# Designing a minibinder for a bacterial GRAM domain-containing protein

The target is a bacterial GRAM domain-containing protein.

Target sequence: MKIDLAPNEKLLREGAANLQRGLETVGGRLVLTDSRLVFSSHAFNVRTGTTDIPLSAVQSVRPCWTRFLGLFPLMPNSLAVATESGDHRFVLSGRSAWADAIGSAVSRLRA

Starting binder: DDFDEEDMSEEEISRLFEKFARRSRGSSAFLGMLDMLENLIAESGDEESRRQYARSLRRLVRIYLAILRARNQ

Backbone model:
Amino acid sequence: MKIDLAPNEKLLREGAANLQRGLETVGGRLVLTDSRLVFSSHAFNVRTGTTDIPLSAVQSVRPCWTRFLGLFPLMPNSLAVATESGDHRFVLSGRSAWADAIGSAVSRLRA
Amino acid sequence: DDFDEEDMSEEEISRLFEKFARRSRGSSAFLGMLDMLENLIAESGDEESRRQYARSLRRLVRIYLAILRARNQ
């Protein structure tokens, strides 16, 4: 599964991730470029499972706990990426590296 | 900071789940989280990460079993 990059767009990081949506956890891939953060689900209904976040829309990136049913804390391996339309919560391996990569890309975009 | 650093008792788990699970059966959510954790364990490259994920898996199972017991009254 791949996303289409713009001619000048550089891929910075890619990896497996889960997006937490309501009460469900959806597996897929998270891709960071120099302009956006894109999640694409593995699910068969993938058209509705793609989440494209321009880095210019990112207000903050904050570590948080992964929760079952939105309630029961399980482990501290999620990132909440805040935007005006709400938080996008990703369960990640290597959360610190992802947070650093996203933060750096956001900073470079508007340095 | 509610539940970040402590294991919840079985009574606390049941109480919170009863409040929430009346809207959801939880089985689909449980299977999704189980699959996520199993994949994290299989893909982890270091022992500390695997132990963390294994603890989380045990916590998830304990929570779900408490939910099932609460519903089987």

All structures and binding effects here are computed predictions, not measurements.

## Helices 2 and 3 and the target's strands

What happens when the starting binder takes R to F at position 59 and I to V at position 63? The design underperforms in silico by a wide margin. In the starting binder's helix 3, R59 lies against target L74 and hydrogen-bonds to its backbone, while I63 meets target F68 and F72. Phenylalanine's side chain cannot donate that hydrogen bond, and valine has less reach than isoleucine. Either could matter, but the new complex cannot be modelled reliably. The starting binder remains the current lead.

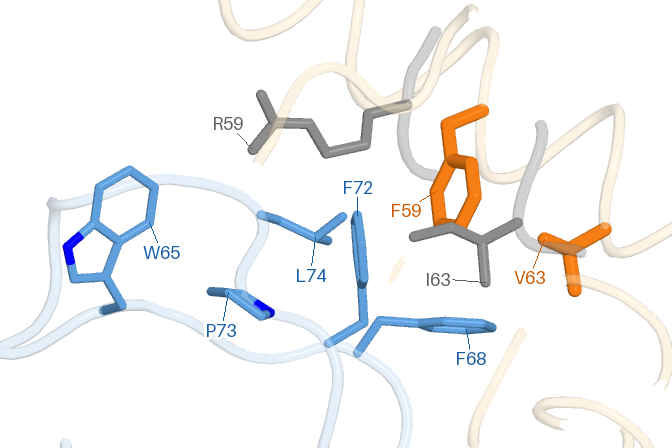
R to F at position 59 and I to V at position 63, with old side chains in gray, new ones in orange and target residues, including F68, F72 and L74, in blue. Only one of the repeated predictions is pictured each time, with dashes for its possible hydrogen bonds; some don't hold up in repeat predictions, and the text doesn't count them.

How does helix 2 respond to A to R at position 29 and L to E at position 40? The predicted effect is strongly negative, and both mutations are dropped. Binder A29 grazes target L23, F68 and L69, and binder L40 lightly meets target M75, N77 and S93. A long, charged arginine may suit the oily surroundings of position 29 poorly, though the new binder's placement is too uncertain to assign contacts.

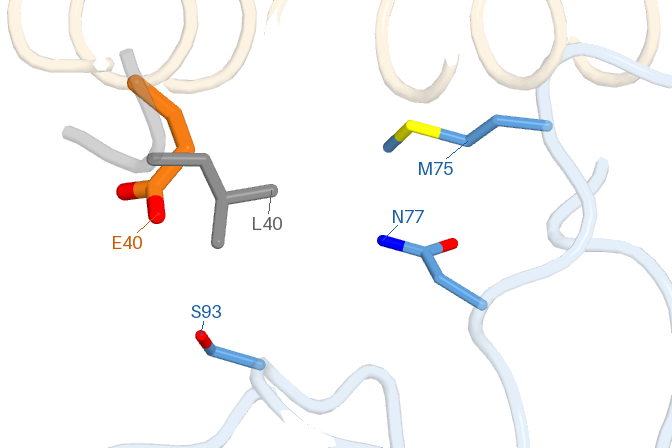
L to E at position 40, overlaid on the earlier pose beside target M75, N77 and S93.

What about F to W at position 20 with M to H at position 36? This design also falls far below the current lead in silico. Binder F20, in helix 1, has no lasting target contact, whereas M36, in helix 2, rests on target N18 and V91. Histidine is stiffer and more polar than methionine, and tryptophan adds bulk. Without a dependable model of the complex, neither can be singled out.

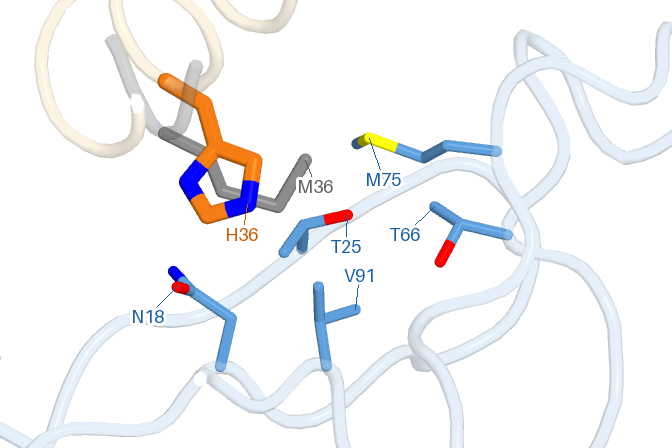
M to H at position 36, with target N18, T25, T66, M75 and V91.

What follows from F to M at position 30 and L to N at position 40? The result is a large negative predicted effect, so the current lead stands. Binder F30, in helix 2, sits against target F68. Methionine keeps the hydrophobic character but gives up the ring, which may be costly beside an aromatic partner. The asparagine could also contribute, and no trustworthy bound arrangement emerges.

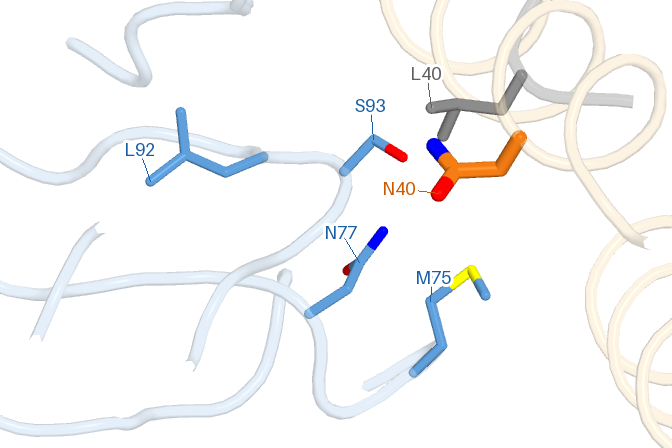
L to N at position 40, with target M75, N77, L92 and S93.

And L to R at position 40, on its own? In silico it is about level with the current lead and is not kept. Where leucine only brushed the target, arginine hydrogen-bonds to target N18 and S93. Binder E43 also bonds to target S93, binder M33 shifts from target T25 to T66, and binder L37 leaves target M75. This partly polar edge appears to accept a charged residue, with gains and losses perhaps cancelling.

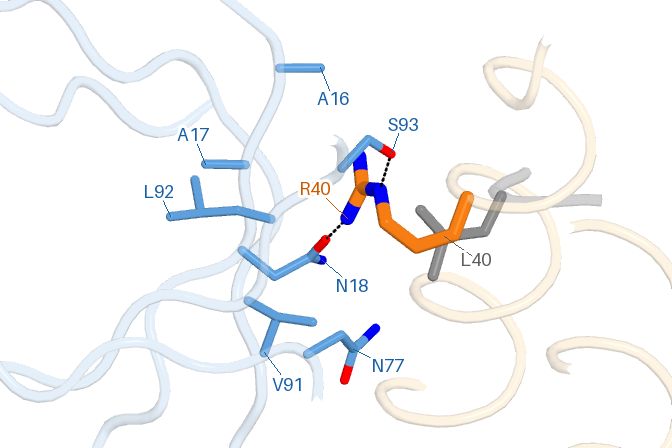
L to R at position 40, among target residues including N18, N77 and S93.

## The binder's N-terminal region and the target's L74–M75 patch

Does F to S at position 3 make a difference? The prediction is essentially unchanged, and F3 stays. Neither side chain holds a target contact from this binder loop, which may explain why a small polar residue can stand in for a large aromatic one.

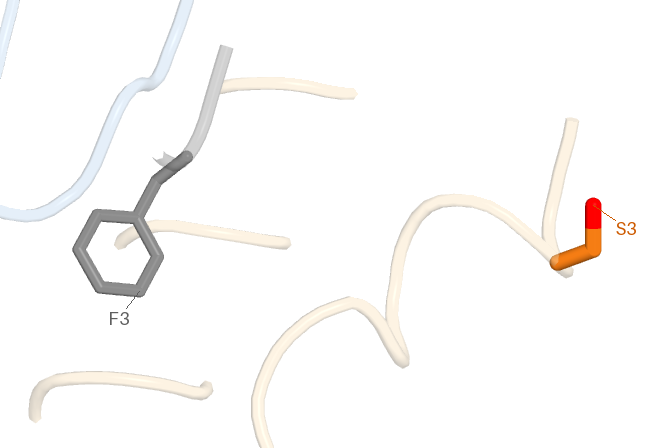
F to S at position 3, with the old binder overlaid on the new pose and no target residue near enough to draw.

What comes of S to R at position 28 together with S to A at position 56? The design outperforms in silico by a large margin and becomes the current lead. In helix 2, S28 had no stable contact, while R28 just reaches the oppositely charged target E24. In helix 3, A56 gives up serine's hydrogen bond to the backbone of target L74 but stays nestled against L74 and M75. Binder F20 now meets target L71, and binder Q52 meets target M75. Charge pairing and a better match to a nonpolar patch are both plausible causes, and this design cannot separate them.

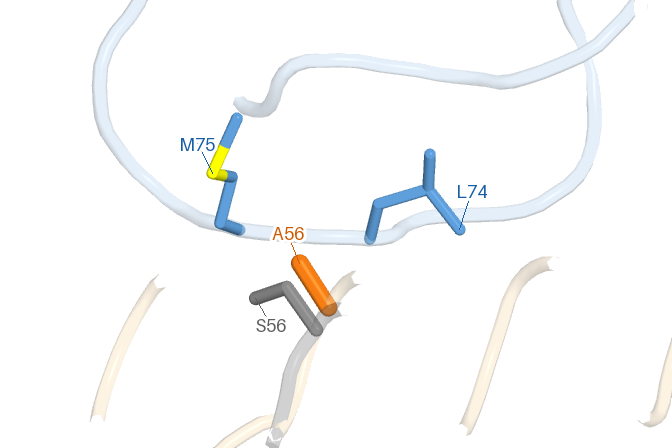
S to A at position 56, beside target L74 and M75.

With those mutations in place, what does F to V at position 20 do? Its predicted effect is neutral, so F20 is retained. The shorter valine loses helix 1's contact with target L71, and binder F17 parts from target L69. These hydrophobic contacts seem dispensable here.

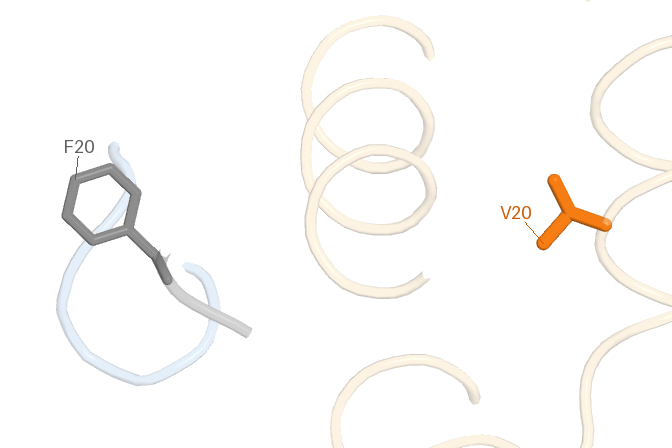
F to V at position 20, with the old binder superimposed on the new pose and no target residue within drawing range.

How does S to V at position 14 fare? It outperforms the current lead in silico and is carried forward. Neither residue makes a persistent target contact from this spot in helix 1, so contacts do not explain the gain. An effect on the binder's own packing is one possibility.

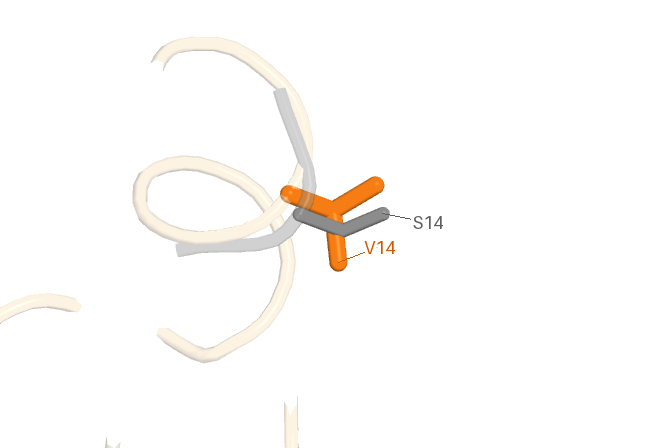
S to V at position 14, with no target residue close enough to show.

## Around target F68 and F72

What is the effect of Q to M at position 52 plus I to F at position 67, both in helix 3? The design underperforms in silico and is set aside. Binder Q52 lay against target M75, and methionine extends that contact to P76 and N77. However, binder I67 rested on target F72, and F67 finds no steady partner. Binder Y64 also loses target F68, and the salt bridge that R28 makes with target E24 in the current lead disappears. These losses may outweigh the wider contact at position 52.

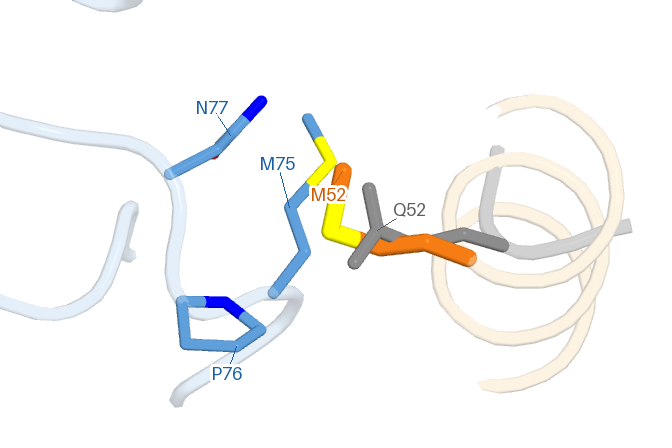
Q to M at position 52, alongside target M75, P76 and N77.

What if helix 2 takes D to R at position 35? The predicted effect is sharply negative, and D35 stays. Neither side chain steadily touches the target, yet binder M8 loses target F72 and binder A29 loses target F68. Reversing the charge may disturb the binder's shape or orientation, but local contacts offer no explanation.

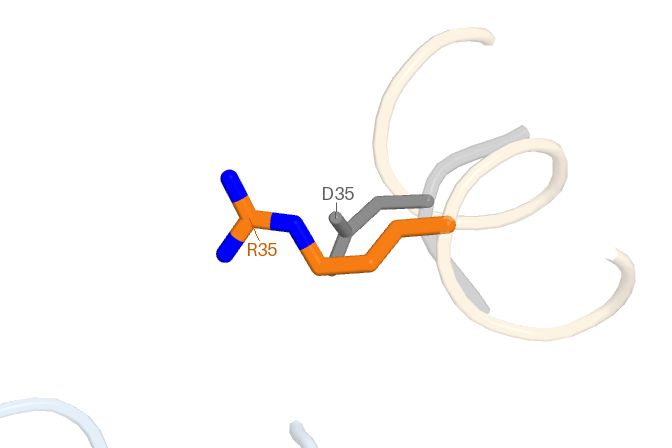
D to R at position 35, with no target residue near enough to appear.

How does I to F at position 67 behave alone? It underperforms the current lead in silico. Position 67 again loses target F72, the salt bridge to target E24 breaks, and binder A29 and Y64 leave target F68. New contacts, from binder F3 to target W65 and from binder F17 to target F68, do not compensate. This mutation is therefore unfavorable even without its earlier partner, perhaps because a broad, rigid ring cannot sit where isoleucine does.

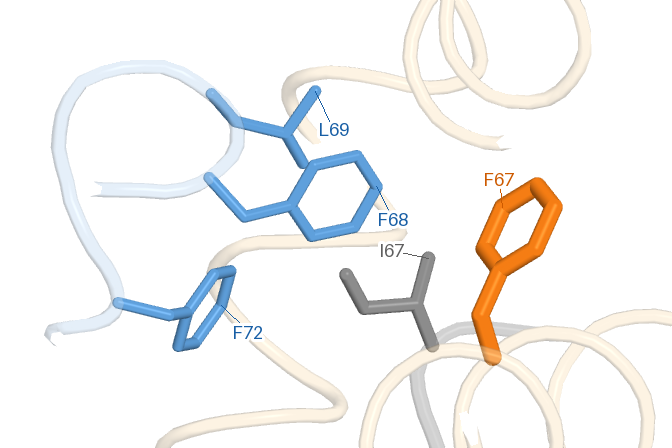
I to F at position 67, near target F68, L69 and F72.

Where do F to L at position 17 and E to A at position 43 leave the design? Their joint predicted effect is negative, and neither is kept. Binder F17, in helix 1, skimmed target F72, and E43, in helix 2, skimmed target A16. Their smaller replacements hold no contact, while binder I13 loses target F72 and binder A29 loses target F68. One of these peripheral residues may help to position others.

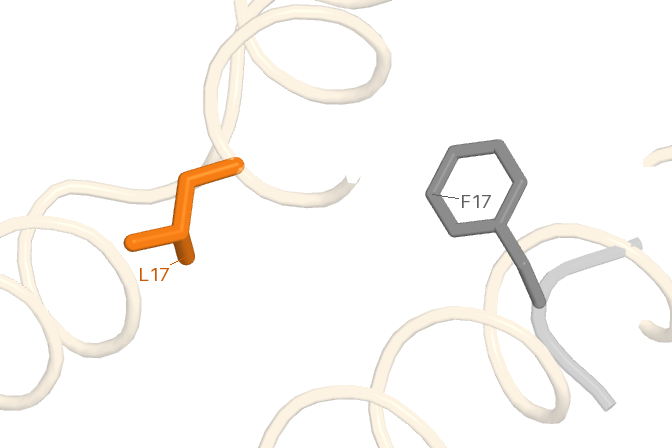
F to L at position 17, with the old binder placed on the new pose and no target residue close enough to draw.

What results from E to A at position 5 and I to M at position 13? The design underperforms heavily in silico and is discarded. In the binder's loop, position 5 trades a glancing contact with target W65 for one with P73. In helix 1, methionine meets target F72 as isoleucine did. The clearer losses are elsewhere: binder R28's salt bridge with target E24, and binder A29's contact with target F68. The contacts do not readily account for so large a drop.

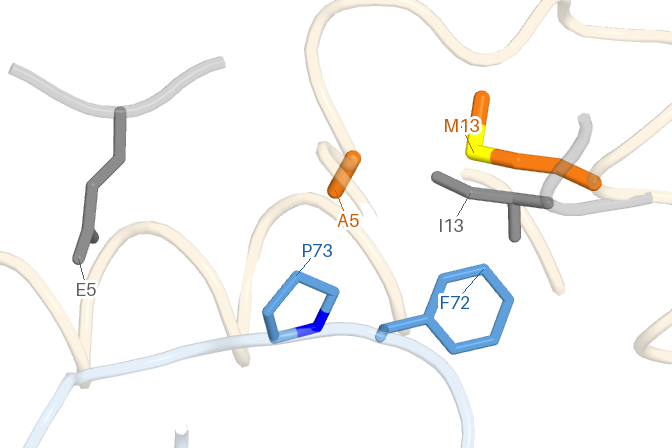
E to A at position 5 and I to M at position 13 near target F72 and P73, with the old binder overlaid on the new pose.

What does I to T at position 63 bring? The predicted effect is negative, so I63 remains. Threonine still meets target F68 and F72 from helix 3, but it presents a smaller, more polar surface, probably a poorer match for these rings. Binder A29 also loses target F68, and new contacts from binder D1 to target W65 and binder F3 to target P73 do not restore the balance.

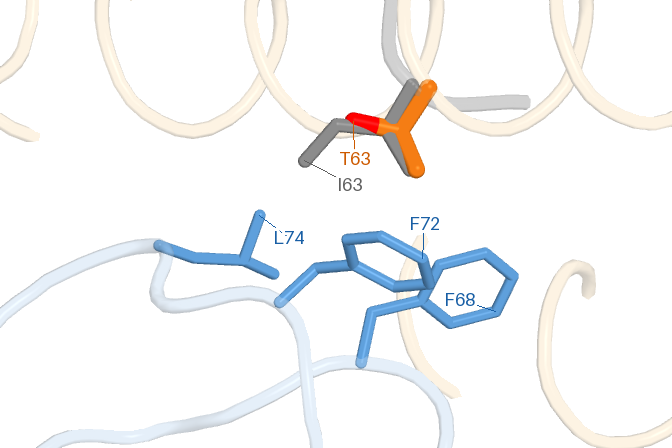
I to T at position 63, with target F68, F72 and L74.

## Helix 2 and the target's L23–T25 stretch

How do E to A at position 12 and M to T at position 33 compare with the current lead? The design roughly ties with it in silico and is not adopted. Position 12, in helix 1, has no regular target contact either way. In helix 2, M33 pressed against target T66 and F68, whereas the shorter threonine only grazes target T25, F68 and L74. Binder L60 also loses target L74. Close packing at position 33 appears less important than its location suggests, unless the other mutation offsets a loss.

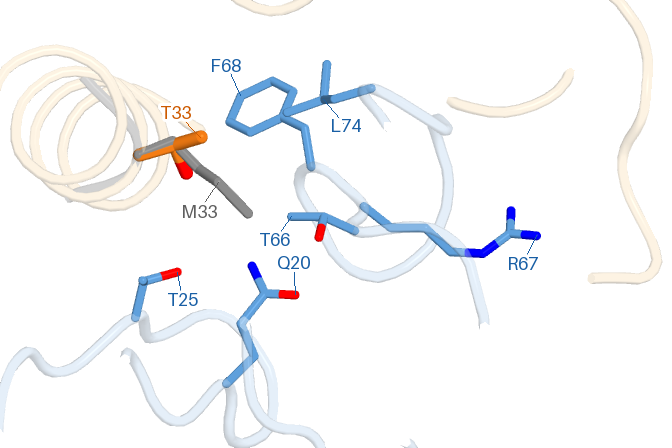
M to T at position 33, among target residues including T25, T66, F68 and L74.

What happens with A to Y at position 21 and A to K at position 29? The predicted effect is strongly negative, and both alanines stay. Binder position 21, in a loop, swaps a faint contact with target L71 for one with L69. In helix 2, A29 sat against target F68. Lysine instead lies along target L23 and L69 and hydrogen-bonds to the L23 backbone, while binder F3 gains target W65. Losing alanine's close fit may cost more than these additions return, though the tyrosine could share the blame.

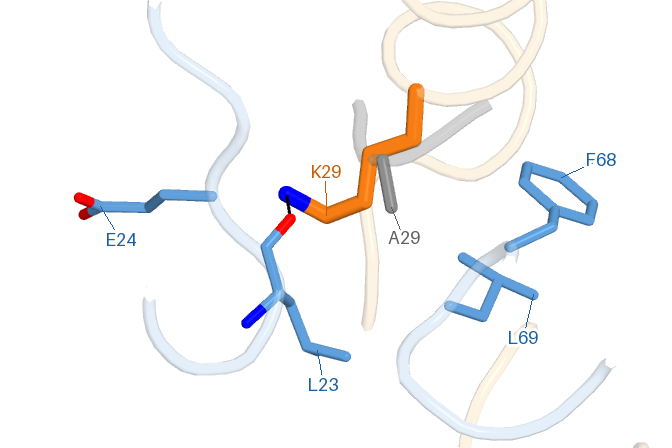
A to K at position 29, with target L23, E24, F68 and L69.

## The interface as a whole

The best design overall carries S to V at position 14, S to R at position 28 and S to A at position 56. It far outperforms the starting binder in silico, and its interface is modelled with confidence.

Final binder: DDFDEEDMSEEEIVRLFEKFARRSRGSRAFLGMLDMLENLIAESGDEESRRQYARALRRLVRIYLAILRARNQ

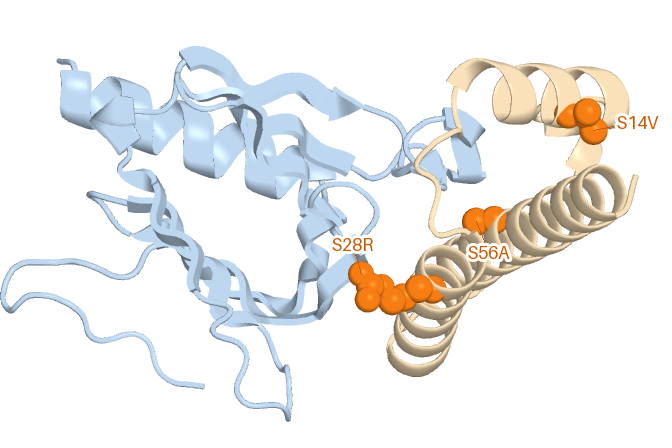
The whole final complex, with the target in pale blue, the binder in pale orange and the side chains that differ from the start as orange spheres.

The predictions favor a binder that covers the target's F68, F72, L74 and M75 with well-fitted, largely nonpolar side chains. Binder A29, F30, M33, L60, I63 and Y64 surround target F68, while binder M8, I13, L16, I63 and I67 cover target F72. Binder L37, Q52, Y53 and A56 meet target M75, and binder M36 lies on target N18, T25 and V91. Around this core, binder R59 hydrogen-bonds to the backbone of target L74, and binder R28 pairs with target E24.

On the binder, the preferred choices are isoleucine at positions 63 and 67, valine at 14, and the combination of arginine at 28 with alanine at 56. Paired mutations suggest, less firmly, keeping a small residue at 29, an aromatic ring at 30, a flexible nonpolar chain at 36 and a hydrogen-bond donor at 59. Serine at 3, valine at 20 and arginine at 40 are tolerated, as threonine at 33 appears to be.

The predictions argue against a polar threonine at 63, a bulky ring at 67, a charge reversal at 35 and probably a long, positively charged residue at 29. They favor preserving the fit around target F68 and F72 over adding contacts at the edges.